# A minibinder for a Cannabaceae cysteine proteinase inhibitor

A tyrosine, surrounded by nonpolar and amide side chains on a run of strands, marked the binding site on the target, a cysteine proteinase inhibitor from Cannabaceae. The starting design was a helical minibinder of 84 residues. Every structure and binding outcome here came from prediction, and nothing was measured.

Target sequence: MEEVGILREVEGFENDPMIEELGRFAIDEHNKKENVNNGGSVLELVKIAYANQQEVVSGMMYYMQLHALDTDQGITFLYVSPVLVKSQDNSKEAQSLVLLRVLKDDD

Starting binder: NALTPAIIELIAILAFLLSIVKRGGAFPEVDMDPDELIEIAEKAIEKVKKEYDETEDEKDKEVLEKVKKLLEKVKKKLEEEKKQ

Computed backbone of the complex, before any changes:
Amino acid sequence: MEEVGILREVEGFENDPMIEELGRFAIDEHNKKENVNNGGSVLELVKIAYANQQEVVSGMMYYMQLHALDTDQGITFLYVSPVLVKSQDNSKEAQSLVLLRVLKDDD
Amino acid sequence: NALTPAIIELIAILAFLLSIVKRGGAFPEVDMDPDELIEIAEKAIEKVKKEYDETEDEKDKEVLEKVKKLLEKVKKKLEEEKKQ
Repeated sequence: MEEVGILREVEGFENDPMIEELGRFAIDEHNKKENVNNGGSVLELVKIAYANQQEVVSGMMYYMQLHALDTDQGITFLYVSPVLVKSQDNSKEAQSLVLLRVLKDDD
Repeated sequence: NALTPAIIELIAILAFLLSIVKRGGAFPEVDMDPDELIEIAEKAIEKVKKEYDETEDEKDKEVLEKVKKLLEKVKKKLEEEKKQ
């Protein structure tokens, strides 16, 4: 197992309600920004494929690999979604989604 | 000091690439061509160099240097796996 300084796998991410909540939060935040500003595409969370965590000064940063369906195009994308959970009050702050690729339909 | 958005994106890409290397490149959920993964790593390394040159914050430079070294290690591992 390779060590990555401050990056660690979230053990049990597949069945972790907190990770599910964070992934849904990230998609909801994206959809709010796109709908209000640009009438942009709505994403649906399909799956959380993986999650890492990283201790930062203000709390815990979670990096989730998300499969998200663009409902207008019918295309599923792979994103990495950083979400900060602040230690002061446990509030969530979504960062920008990072697009990695288009996923094929048979996935 | 808080991480900048650019550094957060680079760490996100690094986290993704590390997850692939950790699993030995076998990802039934994500079927990516090794060349595509290497290209992602190369683009990230170039962006790290750009951000390193543009920032005057020494803590940002330290983080960027660590990210760069890890990206280079991942790229090298991906290239080794492609040859096999």

The binder's first helix lay across the target's strands, including that tyrosine, Y63, while the following loop and second helix reached target R101. Each candidate was made by swapping binder residues in the reference, meaning the best design so far, and was compared with it. Swaps were carried forward only when a candidate became the new reference.

## 1. D60->N

Binder D60, in helix 3, had no lasting contact with the target. The binder with D60->N was predicted to be a comparable hit to the reference. The asparagine also stayed off the interface, so the charge here probably mattered little.

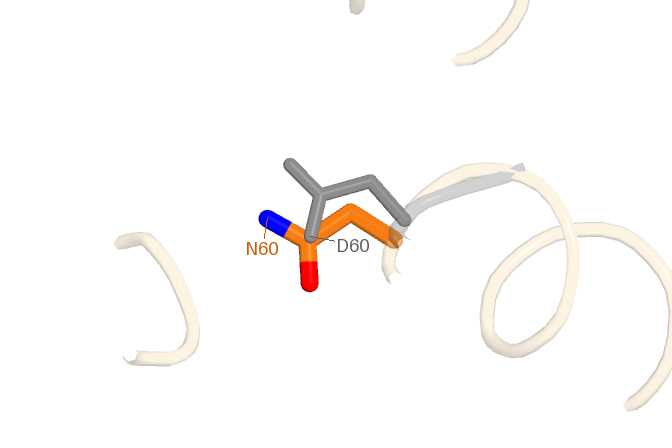
D60->N, with the old side chain gray and the new one orange; target residues, blue in close-ups, were too distant to draw. Here and below, any dashes link polar atoms that lie close in one sampled model; the text follows the consensus of the predictions, so the two can differ.

## 2. G24->P

Binder G24, in the loop after helix 1, made no regular target contact. The G24->P variant was expected to bind about as strongly as the reference. Proline added no contact itself. Binder R23 gained a salt bridge to target E9, while binder F16 and E29 lost their packing against target V80 and K47, respectively. These changes may have offset each other.

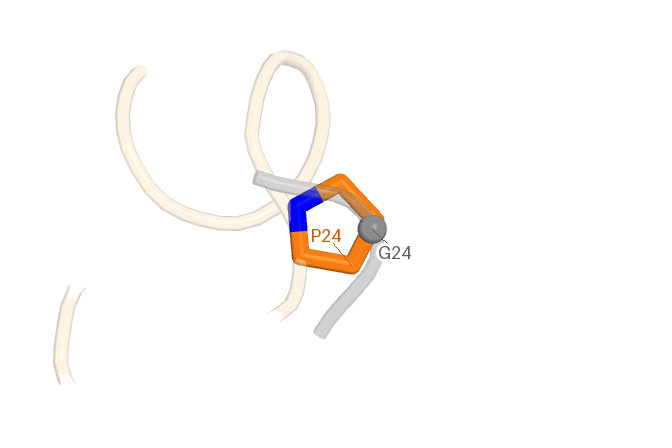
G24->P, with no target residue near enough to show.

## 3. E9->P

Binder E9, in helix 1, rested against target V98. With E9->P, predicted affinity stayed about where it was. Proline only grazed V98, suggesting that the glutamate's contact contributed little. Proline often disrupts helices, but it seemed tolerated this early in the helix.

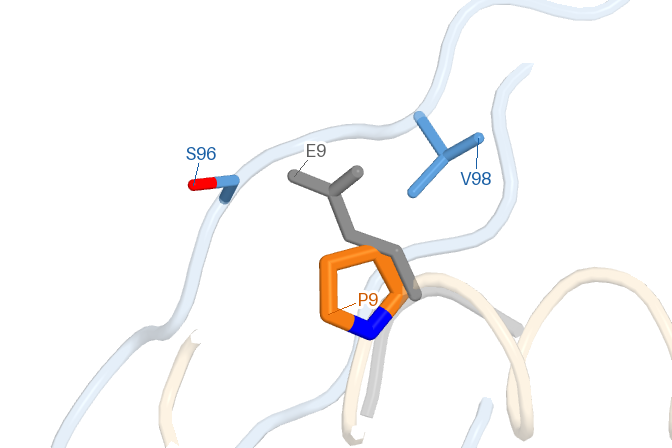
Binder E9->P beside target S96 and V98.

## 4. S19->I

Binder S19, in helix 1, touched target Y50 and hydrogen-bonded to target Q65. The binder with S19->I was predicted to be a weaker hit than the reference. Isoleucine still met Y50 but had no hydroxyl to offer Q65, and the missing hydrogen bond was the likely cost.

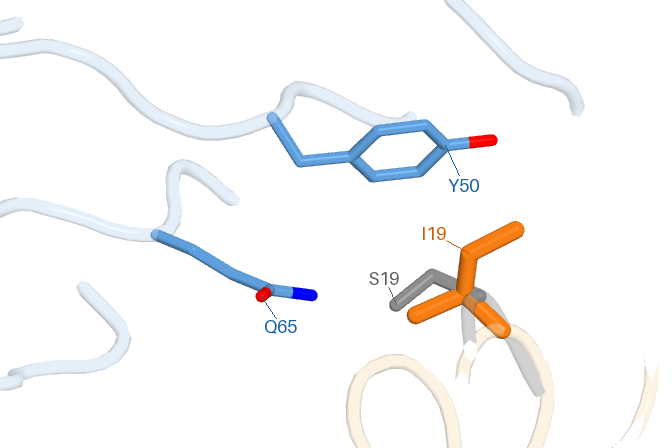
S19->I with target Y50 and Q65.

## 5. S19->W

Tryptophan replaced the same binder serine, the partner of target Y50 and Q65. The S19->W variant was predicted to bind far less strongly. The ring lay against both residues without the hydrogen bond. Taken with isoleucine, this suggested a position suited to a small polar group, where extra bulk compounded the loss.

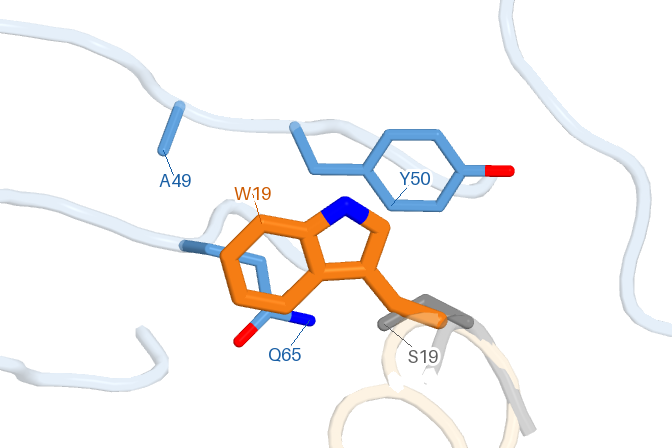
S19->W near target A49, Y50 and Q65.

## 6. I11->E + K22->F

In helix 1, binder I11 contacted target L7 and Y63, and binder K22 formed a salt bridge with target E9. With both swaps, modelled affinity fell. Glutamate only brushed Y63, phenylalanine found no stable partner, and the binder shifted on the target. Binder A12 and L18 picked up target P82 and L7, but binder I8, F16 and E29 lost packing with target M61, V80 and K47, respectively. Either the charge in a nonpolar patch or the broken salt bridge could have been responsible.

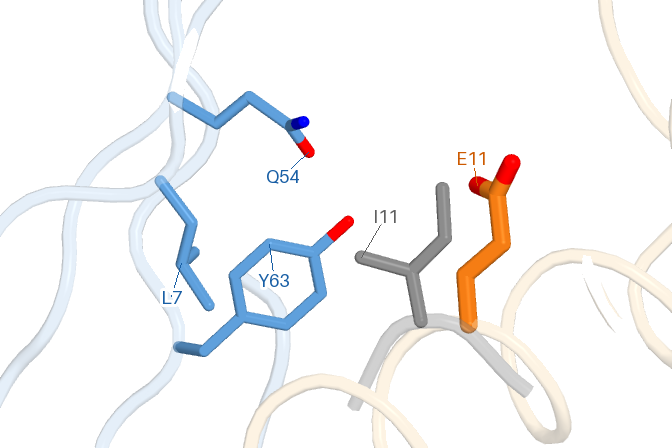
I11->E among target L7, Q54 and Y63.

## 7. F16->D + P28->D

Binder F16, in helix 1, nestled among target Q65, L78, V80 and L100, while binder loop residue P28 had no consistent contact. The binder with both swaps was predicted to be a far weaker hit. It could not be placed reliably on the target, so its contacts were unknown. Replacing an aromatic ring with a charge in a largely hydrophobic patch was a plausible cause, although the swaps were not separated.

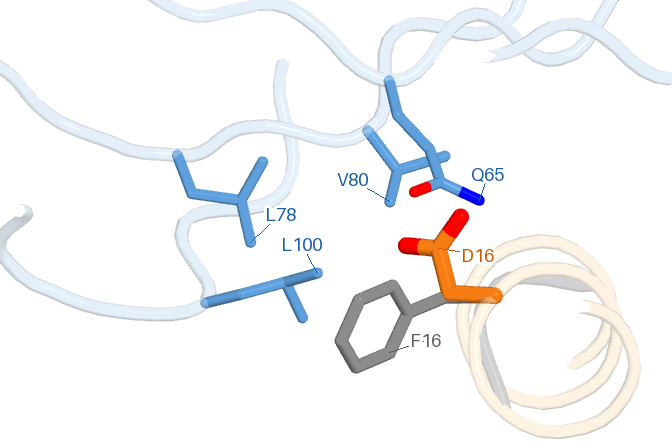
F16->D, laid onto the reference's pose, with target Q65, L78, V80 and L100.

## 8. K73->H

Binder K73, in helix 3, had no persistent target partner. The K73->H variant was expected to bind about as strongly as the reference. Histidine found no partner either, as would fit a position outside the interface.

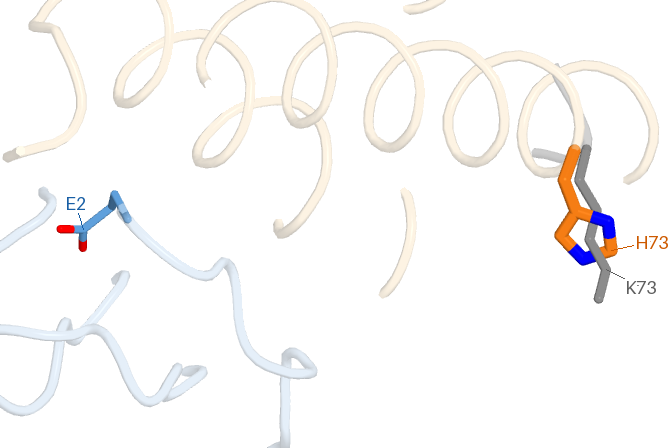
K73->H with target E2.

## 9. E36->R

Binder E36, in helix 2, formed a salt bridge with target R101. With E36->R, computed affinity dropped. Arginine hydrogen-bonded to the backbone of target L100, and binder A12 gained contact with target P82. Those gains apparently did not make up for losing the salt bridge and bringing a positive charge near R101.

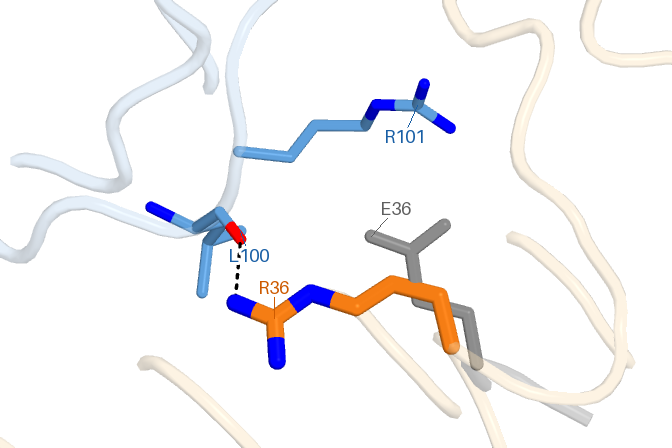
E36->R beside target L100 and R101.

## 10. A12->T

Binder A12, in helix 1, sat against target Y63 and V80. The binder with A12->T was a much weaker predicted hit than the reference. Threonine kept those contacts and reached target P82, but binder I13 lost touch with target V98. A branched side chain in this close fit may have kept the helix from seating properly.

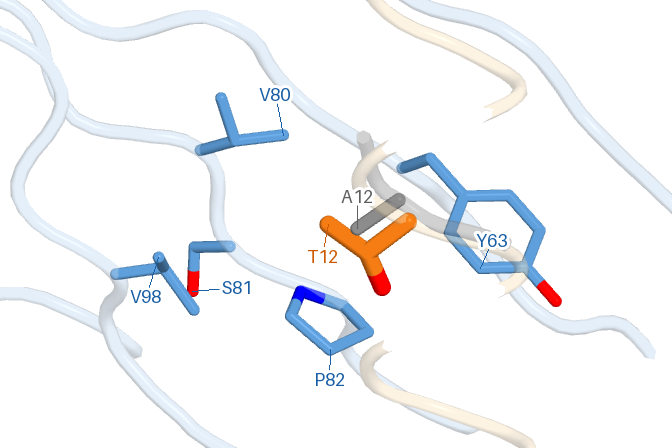
A12->T among target Y63, V80, P82 and V98.

## 11. R23->H + T55->S

Binder R23, at the end of helix 1, leaned on target Y50, while binder loop residue T55 made no sustained contact. This variant was predicted to bind about as strongly as the reference. Histidine retained Y50 and serine stayed off the interface, so the pair appeared to preserve the existing fit.

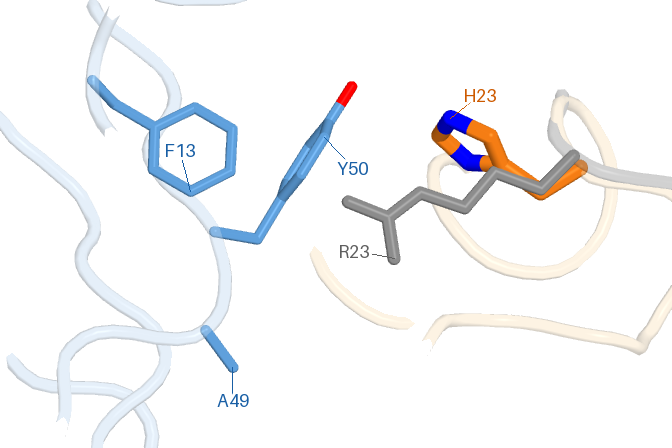
R23->H near target F13, A49 and Y50.

## 12. A15->Q

Binder A15, in helix 1, contacted target L7 and Y63. With A15->Q, predicted affinity fell sharply. Glutamine kept both contacts and hydrogen-bonded to target N52, while binder A12 reached target P82 and binder R23 formed a salt bridge with target E9. These gains did not explain the result. Crowding, or the cost of burying an amide, may have outweighed them.

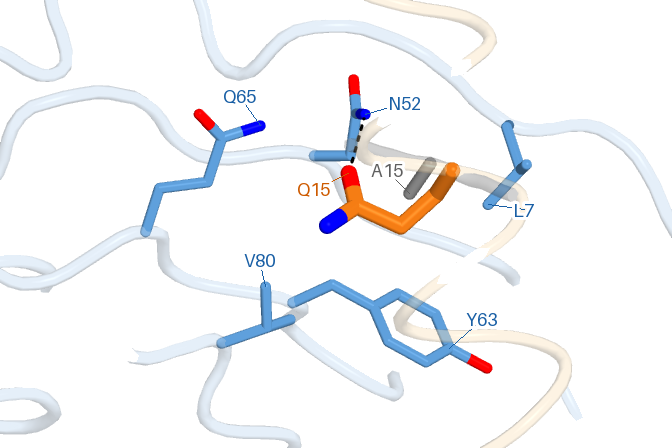
A15->Q with target L7, N52, Y63, Q65 and V80.

## 13. E9->L + R23->E

In helix 1, binder E9 touched target V98 and binder R23 touched target Y50. The binder with both swaps was expected to be a far weaker hit. Leucine kept V98, but the new glutamate left Y50, and binder E29 lost its packing and salt bridge with target K47. The lost contacts and the earlier tolerance of proline at binder position 9 pointed toward the charge reversal, though neither swap was tested alone.

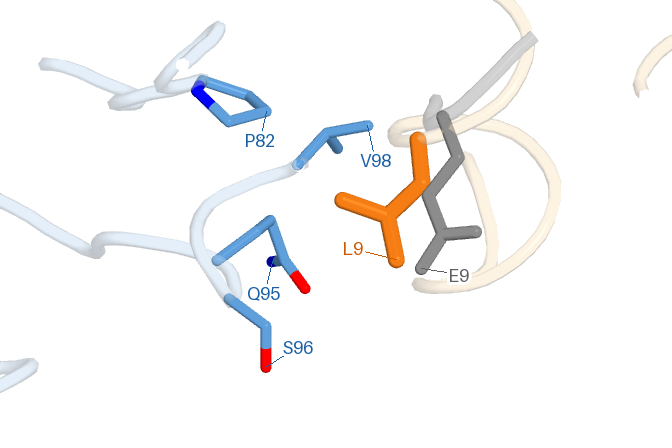
Binder E9->L near target P82, Q95, S96 and V98.

## 14. A2->P + R23->H

Binder A2, in the opening loop, had no regular target contact, and binder R23 lay against target Y50. This variant was predicted to bind more strongly, and it became the reference, carrying both swaps forward. Proline stayed off the target and histidine kept Y50, so the contacts offered no clear explanation. R23->H had made little predicted difference alongside T55->S. Proline might have stiffened the binder's N-terminus, but the gain could be assigned only to the pair.

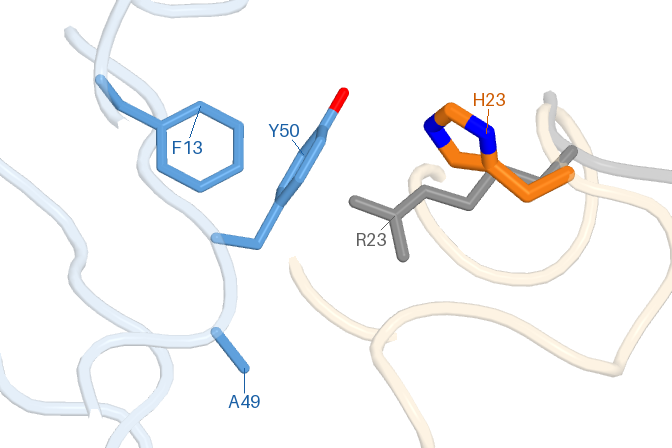
R23->H beside target F13, A49 and Y50.

## 15. F16->M

Binder F16 faced the hydrophobic patch around target L78 and L100. With F16->M, modelled affinity fell steeply, and no dependable bound arrangement emerged. Methionine is nonpolar but slender and flexible. Together with the aspartate candidate, this suggested that the patch called for the broad, rigid shape of a ring as well as hydrophobicity.

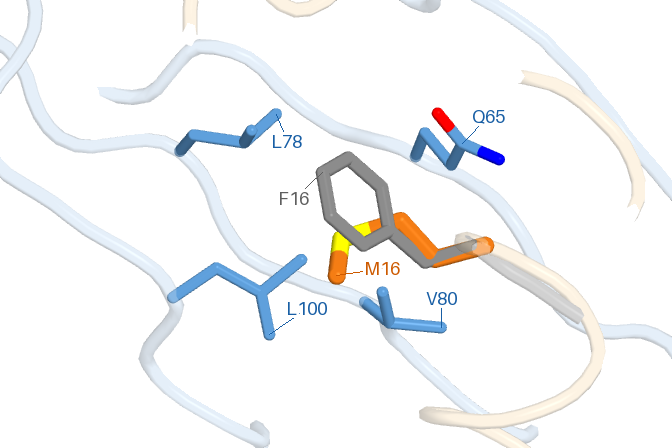
F16->M, overlaid on the reference's pose, with target Q65, L78, V80 and L100.

## 16. M32->W

Binder M32, in the loop before helix 2, rested on target R101. The binder with M32->W was a comparable predicted hit to the reference. Tryptophan kept R101 and reached target L78, while binder F16 and V30 both lost L78. The ring seemed to take over its neighbors' contact for no net benefit.

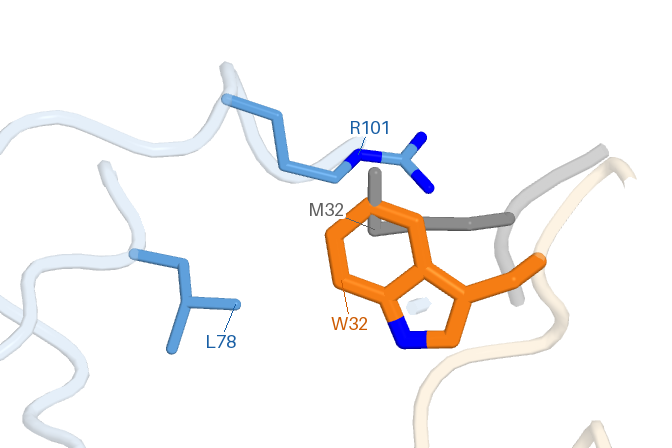
M32->W with target L78 and R101.

## 17. I11->Y

In the reference, binder I11 contacted target L7, Q54 and Y63. The I11->Y variant was predicted to bind more strongly, and it became the new reference. Tyrosine kept those partners and extended to target V4. Binder L3 also met V4, binder A15 gained contact with Y63, and binder K59 formed a salt bridge with target E3. Unlike the earlier glutamate, the large uncharged ring likely preserved nonpolar packing while helping to engage the target's N-terminal loop.

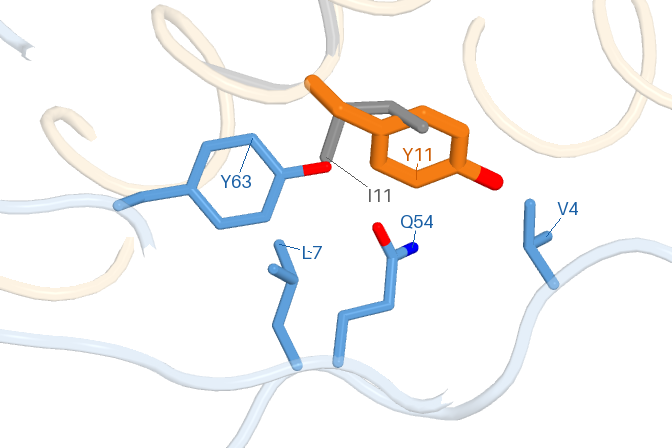
I11->Y among target V4, L7, Q54 and Y63.

## 18. V63->I

Binder V63, in helix 3, only skimmed target E3. With V63->I, computed affinity was essentially unchanged. Isoleucine settled against target V4, but binder K66 lost its salt bridge to target E2 and its hydrogen bond to the V4 backbone. The nonpolar gain and polar losses may have cancelled.

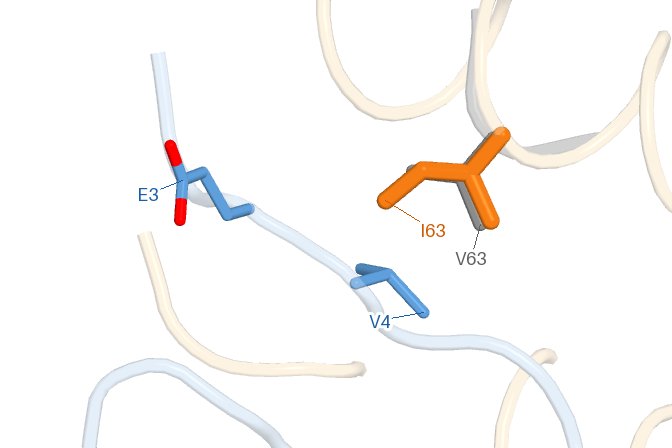
V63->I beside target E3 and V4.

## 19. A15->F

Binder A15 now lay against target L7, N52 and Y63. The binder with A15->F was predicted to be a far weaker hit than the reference. Phenylalanine touched target L7, Q54 and Y63, but binder Y11 and L14 lost L7, and binder K66 lost its salt bridge with target E2. Since both polar glutamine and nonpolar phenylalanine fared badly here, size was the likeliest problem.

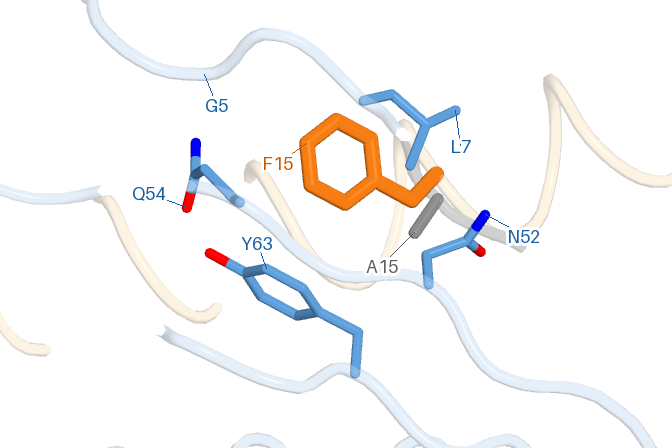
A15->F among target G5, L7, N52, Q54 and Y63.

## The final design

The best design overall carried A2->P + I11->Y + R23->H. It was predicted to bind far more strongly than the start, and its interface was modelled with confidence.

Final binder: NPLTPAIIELYAILAFLLSIVKHGGAFPEVDMDPDELIEIAEKAIEKVKKEYDETEDEKDKEVLEKVKKLLEKVKKKLEEEKKQ

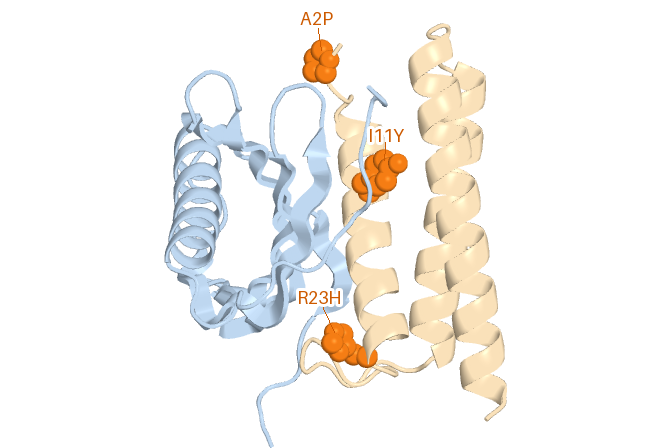
The final complex, with the target pale blue, the binder pale orange and the side chains that differed from the start as orange spheres.

## What the predictions favored

Binder helix 1 carried the core of the interface. The predictions favored aromatic rings at binder position 16, where phenylalanine met target L78 and L100, and position 11, where tyrosine spanned target V4, L7, Q54 and Y63. Between them, they favored alanine at binder positions 12 and 15, close against target Y63.

Around that core, they favored a small hydrogen-bonding residue at binder position 19 for target Q65, and an acidic one at position 36 for target R101. Arginine or histidine at binder position 23 maintained contact with target Y50, and histidine also hydrogen-bonded to it in the final model. Binder K22, E29, K59 and K66 formed salt bridges with target E9, K47, E3 and E2, respectively, though their individual value was not isolated.

The predictions argued against enlarging binder positions 12, 15 or 19, removing the ring at 16, or reversing the charge at 36. Acidic residues at binder positions 11, 16 and 23 also looked unfavorable, though each appeared only in a paired swap. Added contacts alone did not assure a predicted gain, especially when they displaced those of neighboring residues.